# Mutating a minibinder against a bacterial serine aminopeptidase S33 domain-containing protein

Target sequence: MTIGKPFNRPLLAAFLLMTPHGNVMAAEPDTLEETVCGALKEPFVFWTWSRLAGKPDPAAAKRIPNAEALEHKTQDGRLLRGYRLKSLLAETRGTVLVAQGNAMLADQVLPELALLAQAGLEVYVFDYRGYGQSEGRRRLKAMVSDYRELAERIRAASAGPHHLYGISFGGIVLLNVVGSGIAFDRAVIDSTPARLSSFGCPERYDPIVNLPQDARRFLFVAGGRDSVVPLRMSQALIDLARARGGRIELQPDYAHPFMDTDYAIHRARFERIRDFLAGSERGDALKSQ

Starting binder: MKTKKELLPGSSELSYDEVREKLLDFLFENLTLENGKDLLKDAYSDDDGEPDLSDEEIQELYDFLSSDREKDGPGYNFLRELVDSFPLF

Backbone model:
């Protein structure tokens, strides 16, 4: 009995030679869809997450009365598709650009974001490039560029304040956007690892490298029961954020975002996030507490 | 296959290593089915340009992964090494 066929050694060697140091990159403005975390690993990783995210369900989004479908054409010609949740208050409290987890589609996240719109925020969430209804090749470099463009568009189109909400992988994206110099008022980063470089990405993409020297406008959230991003992977980022004046919501009972099985925990977590984002623009509500 | 929660349940019941092992088993099972080549082509397709891998390279990868369906076989262990370098987030 033969024990299967040997794999092509040159291709196997290429996979095995993909180390963190093999990703030295020269920056070119028109190469947004190049890989930065390994030429074979990065496409496979994002493909895996896009498959787990599943297929879009725009009919489900249409059942949300204050949701409006949106499109954004990127500088390199890709159409991104997503949604705006209109504020449910007559007086808006500002905008929130949401960057969701890596295995989530915009239509799946919309119901979870309703509390933000109820608090007077106008909420924006898009399918990542190459996910769901969005076009293009799934690449970290391109996704950071996309969210820089979205943040700029939202700021140009509406009065502030303009907030950011990064969830897991989305915190990686949004901290890179902030590190590139994009203006914002408040940001929530929930369950984001400090570094990607241990997974073969250049250090310049690490969230901890992109954290501003003044972190007073940040809330960082993390959970002791998170098995997707264990606290040990976030701790260095959280410690630095605290040292730079950031607010920390570290709870031993929190799991990964949206994976808390106790609804009371889920509600308390999201209410803390809502209150931080929808509070006074410069923290007047926080002072009265 | 849209149930991230079913594959990756809440952290209170699984460790980080258990989550990675569920992902590994999920990928190995799917990539070694008859349609596994189509999945690999989809992963490495380029909608607007040259694919990341040729059809021959996809076939060779599929054959290698499928060569031995035993746990701890060569294909399974190769995929384990790939997954171990894999961000979950």

Every structure and binding outcome here comes from computation, not measurement.

## 1. S12A and L14Y

The binder's Ser12 rests against target Arg225, and its Leu14 grazes target Ser227. Is the binder improved by S12A and L14Y?

Prediction: It appears not; the starting design remains the current lead.

Ala12 loses its contact, while Tyr14 makes a backbone hydrogen bond to target Ser227. These changes may offset each other, leaving a tie.

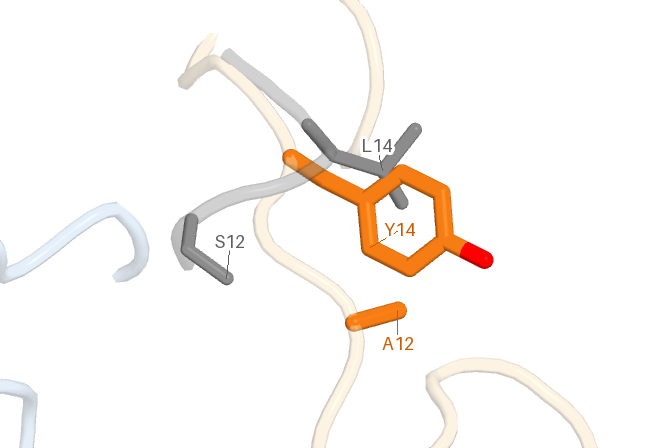
S12A and L14Y, with old side chains gray and new ones orange; target residues, blue in other close-ups, are too distant to draw. Only one of the repeated predictions is pictured each time, with dashes for its possible hydrogen bonds; the description keeps to bonds found in a majority of the models.

## 2. A43M, D48L, L61I and F64G

Binder Ala43 touches target Trp47, Asp48 pairs with target Arg78, and Leu61 and Phe64 meet target Phe7, with Phe64 also reaching Leu12. Can this variant out-bind the current lead?

Prediction: No, it ties.

The binder shifts, Met43 finds target Leu40 and Pro43, and the other three positions disengage. A new salt bridge from binder Asp42 to target Arg137 may compensate.

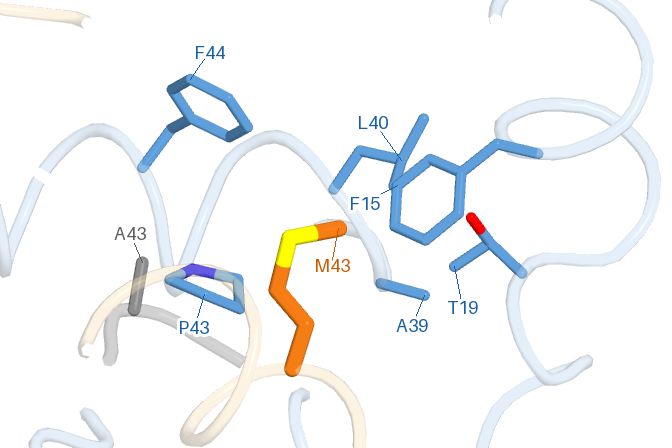
A43M near target Leu40, Pro43 and Phe44.

## 3. E60S and F86R

Binder Glu60 hydrogen-bonds to target Asn8, and Phe86 nestles among target Phe44, Val45, Thr48 and Trp49. With E60S and F86R, would the binder hold on more firmly?

Prediction: No, less firmly.

The pose moves, Ser60 disengages, and Arg86 keeps only target Trp49. A charge probably suits this greasy patch poorly, though either mutation could contribute.

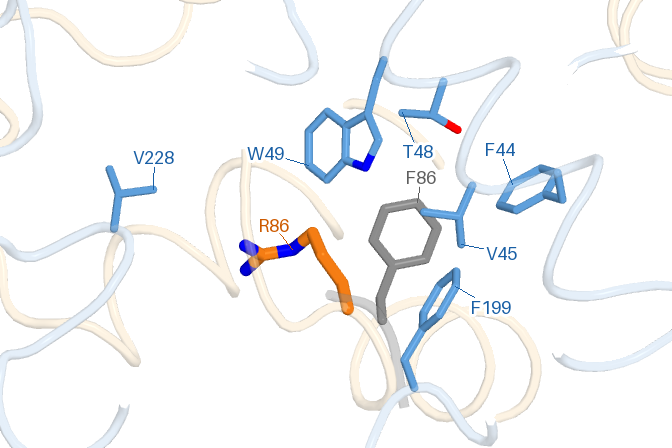
F86R beside target Phe44, Val45, Thr48 and Trp49.

## 4. L23W, A43D, F86L and F89K

Binder Leu23 skims target Thr48, Trp49 and Leu52, Ala43 touches Trp47, and Phe86 covers the Val45 patch. Phe89 occupies a hydrophobic pocket including target Ile172, Pro193 and Leu196. How do these mutations alter recognition?

Prediction: Recognition worsens sharply.

The binder cannot be placed reliably. Putting two charges against nonpolar surfaces is a plausible cause, but none is tested alone.

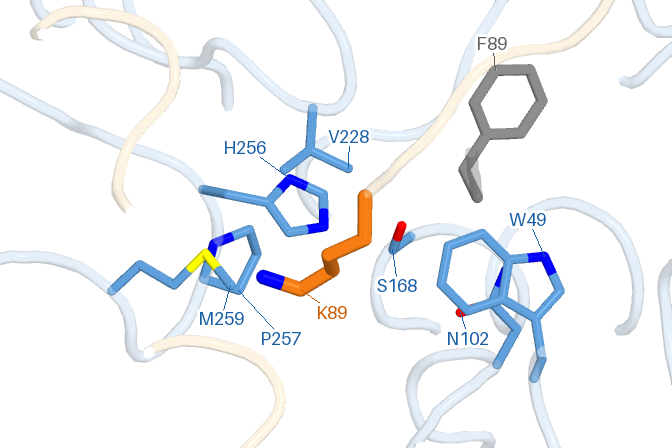
F89K laid onto the earlier pose, near target Trp49, Asn102, Ser168 and Val228.

## 5. L14A, F64Y, S85D and F86M

Binder Leu14 brushes target Ser227, and Ser85 brushes Lys41 and Phe199. Phe64 contacts target Phe7 and Leu12, while Phe86 fills the Val45 patch. Does this set improve the binder?

Prediction: Apparently not; binding is essentially unchanged.

Ala14 and Asp85 remain peripheral, and Tyr64 disengages. Met86 retains target Val45, Thr48 and Trp49, suggesting that a flexible hydrophobe can serve here.

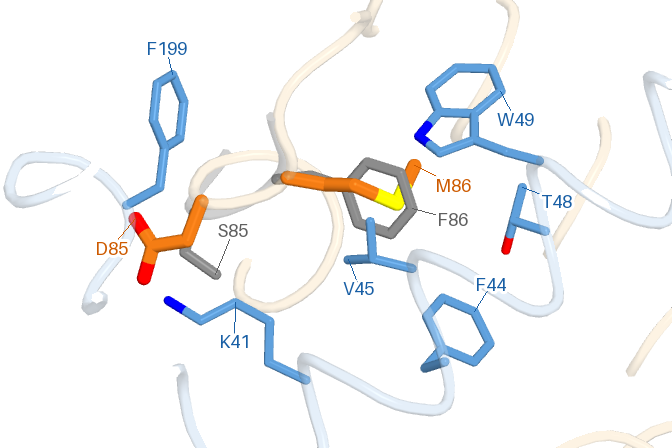
F86M and S85D near target Lys41, Val45, Trp49 and Phe199.

## 6. K2Q and L31Y

Binder Lys2 grazes target Leu52, and Leu31 lies against target Phe44 and Trp47. Can K2Q with L31Y beat the current lead?

Prediction: No, it falls short.

Gln2 loses touch. Tyr31 keeps both aromatic partners, but the binder shifts and its Phe78 and Phe86 each lose a hydrophobic contact, perhaps to accommodate the larger ring.

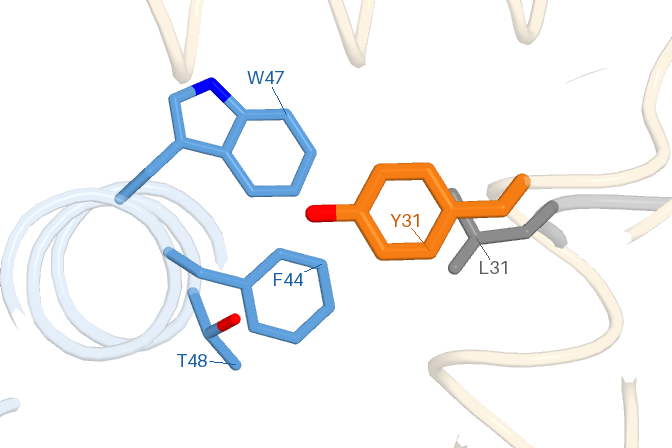
L31Y beside target Phe44, Trp47 and Thr48.

## 7. F26H and L61I

Binder Phe26 leans on target Leu52, and Leu61 on target Phe7. Would F26H and L61I give a firmer hold?

Prediction: Yes, and this variant becomes the current lead.

His26 has no lasting contact, Ile61 meets target Phe15, and binder Ser85 gains a backbone hydrogen bond with target Phe199. That rearrangement may help, although L61I also appears in tied variant 2.

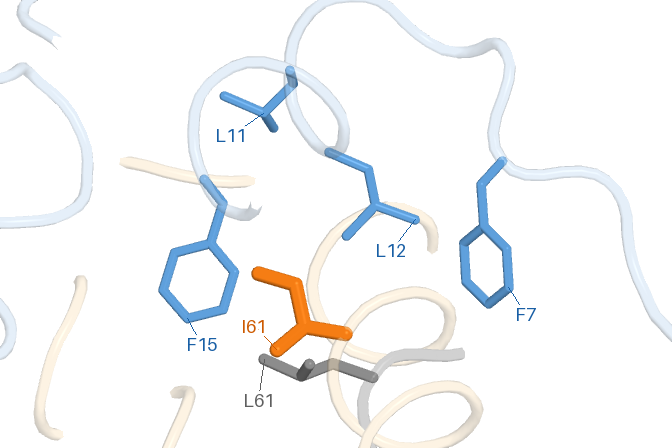
L61I near target Phe7, Leu11, Leu12 and Phe15.

## 8. L39F and L79V

Binder Leu39 sits against target Trp47, and Leu79 just reaches target Phe44. What do L39F and L79V do to recognition?

Prediction: Recognition worsens.

Phe39 keeps its partner, but the shorter Val79 loses touch. Binder Ile61's contact and Ser85's hydrogen bond also disappear, suggesting that the size changes disturb packing farther away.

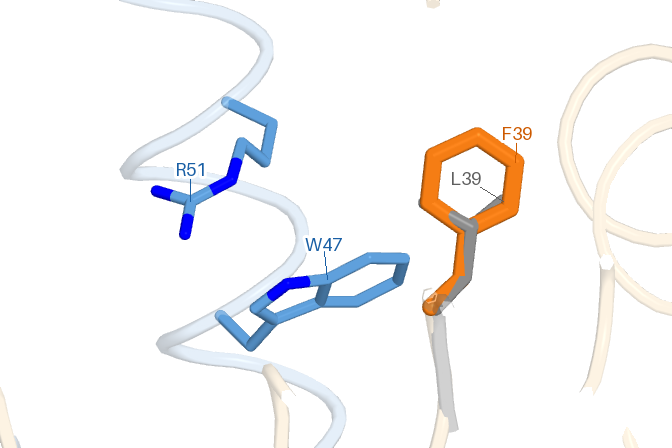
L39F beside target Trp47 and Arg51.

## 9. D42S and E57S

Binder Asp42 hydrogen-bonds to target Trp47 and pairs with Arg51, while Glu57 touches target Leu11. Is the binder improved by two serines?

Prediction: It appears not; little changes.

Ser42 preserves the hydrogen bond without the salt bridge, and Ser57 disengages. Neither lost contact seems essential.

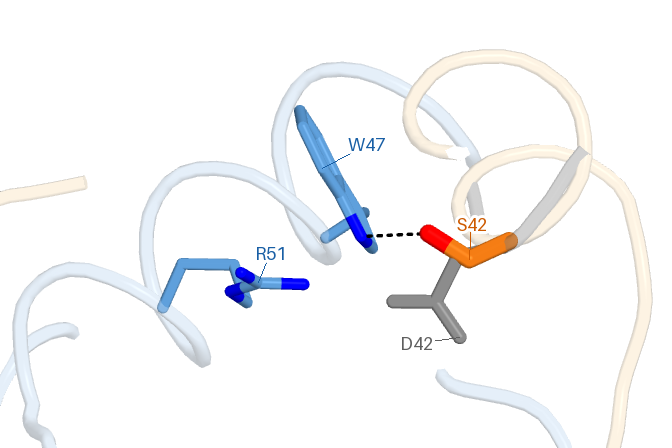
D42S beside target Trp47 and Arg51.

## 10. S11I, L23I, D55E and F64L

Binder Ser11 skims target Ser227 and Met259, and Leu23 skims Thr48 and Leu52. Asp55 has no regular partner, and Phe64 contacts target Phe7 and Leu16. Can this variant out-bind the current lead?

Prediction: Yes, it can, and all four mutations carry forward.

Ile11 settles against target Val228 and Met259 and makes a backbone hydrogen bond to Ser227. Ile23 engages target Leu52, Glu55 stays free, and Leu64 only brushes target Ile3. The added hydrophobic packing is a likely explanation.

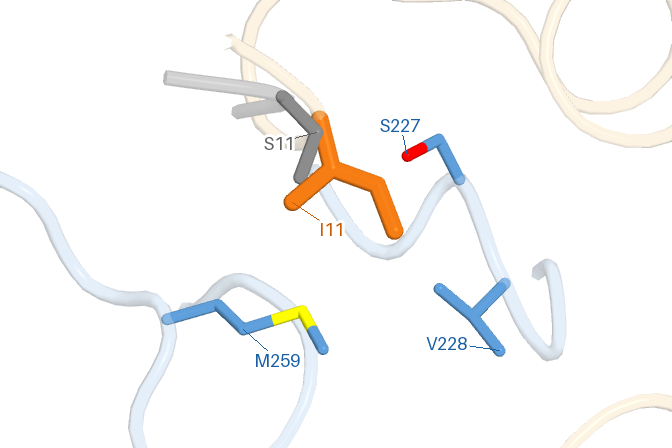
S11I beside target Ser227, Val228 and Met259.

## 11. S12N, D46G, L82F and L88M

Binder Ser12 grazes the target around Met259, and Asp46 pairs with target Arg78 and Arg137. Leu82 contacts target Leu40, Lys41 and Phe44, and Leu88 touches Trp49. Would these mutations tighten the grip?

Prediction: No, it stays about as firm, so the current lead stands.

Asn12 hydrogen-bonds to target Met259's backbone, Phe82 keeps the same partners, and Met88 reaches target Phe169, Ile172 and Pro193. Gly46 forfeits its salt bridges, possibly cancelling the gains.

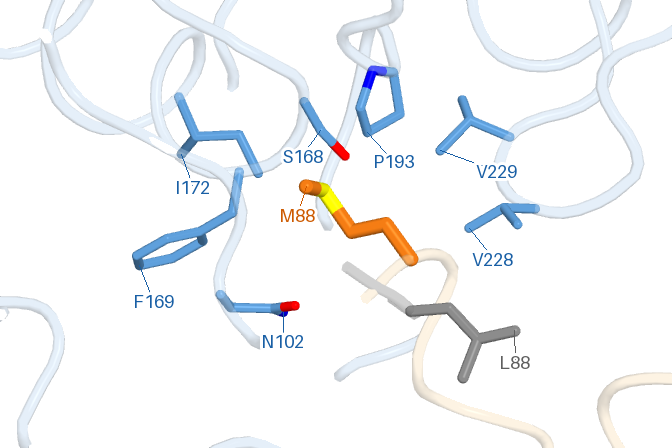
L88M among target Ser168, Phe169, Ile172 and Pro193.

## 12. S12E, L39Q, D42E and F89M

Binder Ser12 lightly contacts target Thr261 and nearby residues. Leu39 and Asp42 meet target Trp47, with Asp42 also bridging to Arg51. Phe89 now touches target Ala103 and Val228 and bonds through its backbone to Ser168 and Phe169. How does this variant alter recognition?

Prediction: Recognition is unchanged.

Glu12 rests on target Thr261, Gln39 and Glu42 touch Trp47, and the Arg51 bridge survives. Met89 keeps target Ser168 and Val228, so its ring seems dispensable.

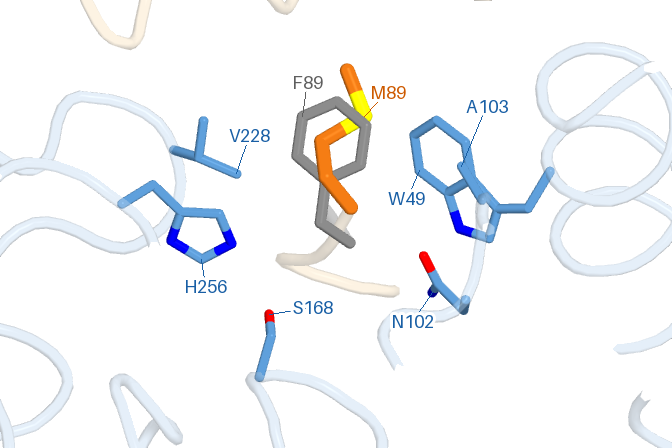
F89M near target Ala103, Ser168 and Val228.

## 13. V19I, E50D, P74E and F89G

Binder Val19 grazes target Ser227, Glu50 makes a backbone hydrogen bond to target Arg137, and Pro74 has no partner. Phe89 sits by target Ala103, Ser168 and Val228. Is the binder improved by these mutations?

Prediction: It appears so; this becomes the current lead.

Ile19 presses against target Ser227, Asp50 adds a salt bridge to Arg137, and Glu74 stays free. Gly89 hydrogen-bonds through its backbone to target Asn102 and Ser168. Shedding the ring may help the tail settle, though the credit cannot be divided.

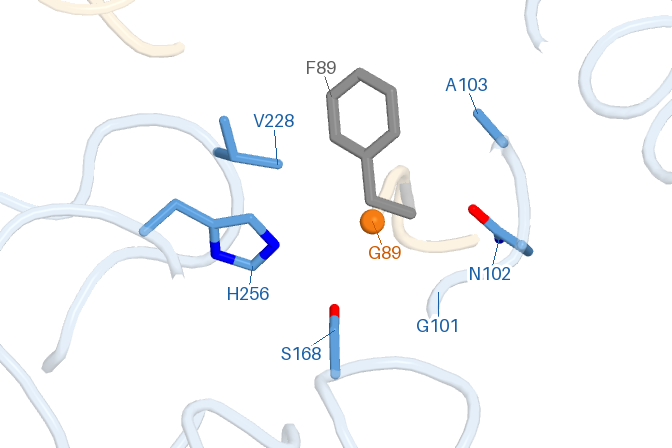
F89G near target Asn102, Ala103 and Ser168.

## 14. D52R, E57Y, L82P and F86M

Binder Asp52 pairs with target Arg137 and Arg139, and Glu57 touches Leu11. Leu82 contacts target Phe15, Leu40, Lys41 and Phe44, while Phe86 contacts Val45, Phe46, Phe169 and Phe199. Can this variant surpass the current lead?

Prediction: No, it falls far short.

The pose shifts: Arg52 disengages, Tyr57 skims target Leu40, Pro82 moves to Val45 and Trp49, and Met86 touches only Trp49. Since variant 5 tolerates F86M, charge reversal and a helix-disrupting proline are likelier causes.

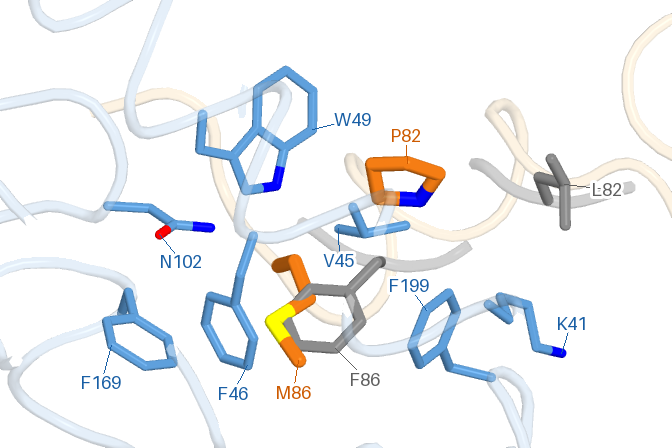
F86M and L82P near target Val45, Phe46, Trp49 and Phe199.

## 15. D42N, I61L, L64R and F78R

Binder Asp42 engages target Trp47 and Arg51, and Ile61 touches Leu11. Leu64 meets target Arg9 and Leu12, and Phe78 meets Leu12 and Phe15. Would this variant hold on more firmly?

Prediction: No, less firmly.

Asn42 keeps only its hydrogen bond, Leu61 brushes target Leu40, and both arginines disengage. Variant 9 tolerates losing the Arg51 bridge, so charging the face against the target's greasy helix is the likelier problem.

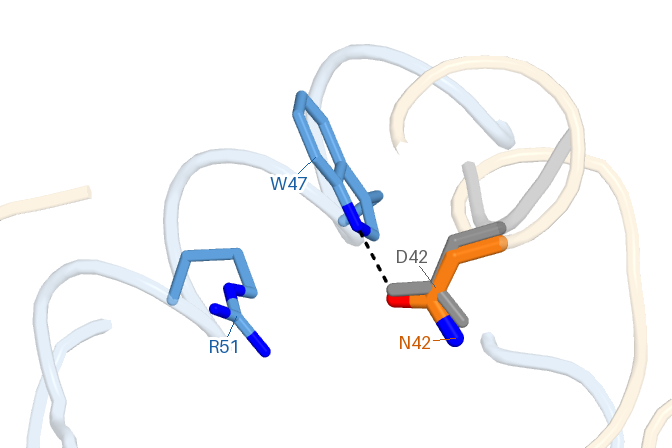
D42N beside target Trp47 and Arg51.

## What the target wants

The best design is variant 13, which also carries the mutations of variants 7 and 10. It is predicted to bind far better than the start, with a confidently modelled interface.

Final binder: MKTKKELLPGISELSYDEIREKILDHLFENLTLENGKDLLKDAYSDDDGDPDLSEEEIQEIYDLLSSDREKDGEGYNFLRELVDSFPLG

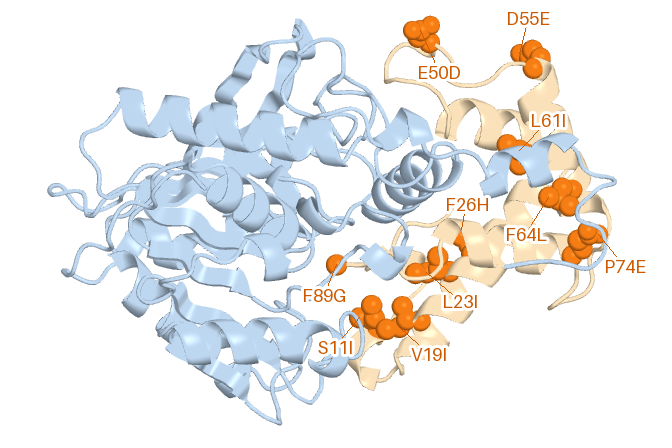
The final complex, with the target pale blue, the binder pale orange and mutated side chains as orange spheres.

The predictions favor a broad hydrophobic face. Binder Leu27, Leu31, Leu39 and Tyr44 cover the target's Leu40 to Thr48 stretch, while Phe78 and Leu82 meet target Phe15. Aliphatic side chains suit binder positions 11, 19 and 23, and position 86 favors a large hydrophobe against target Val45.

They also favor acidic residues at binder positions 46, 47, 50 and 52, facing target Arg78, Arg137 and Arg139. At position 89, glycine suffices, with the backbone bonding to target Asn102 and Ser168.

Judging from variants with several mutations at once, the predictions discourage positive charge at binder positions 52, 64, 78, 86 and 89, proline at 82, and aromatic rings at 31 and 39.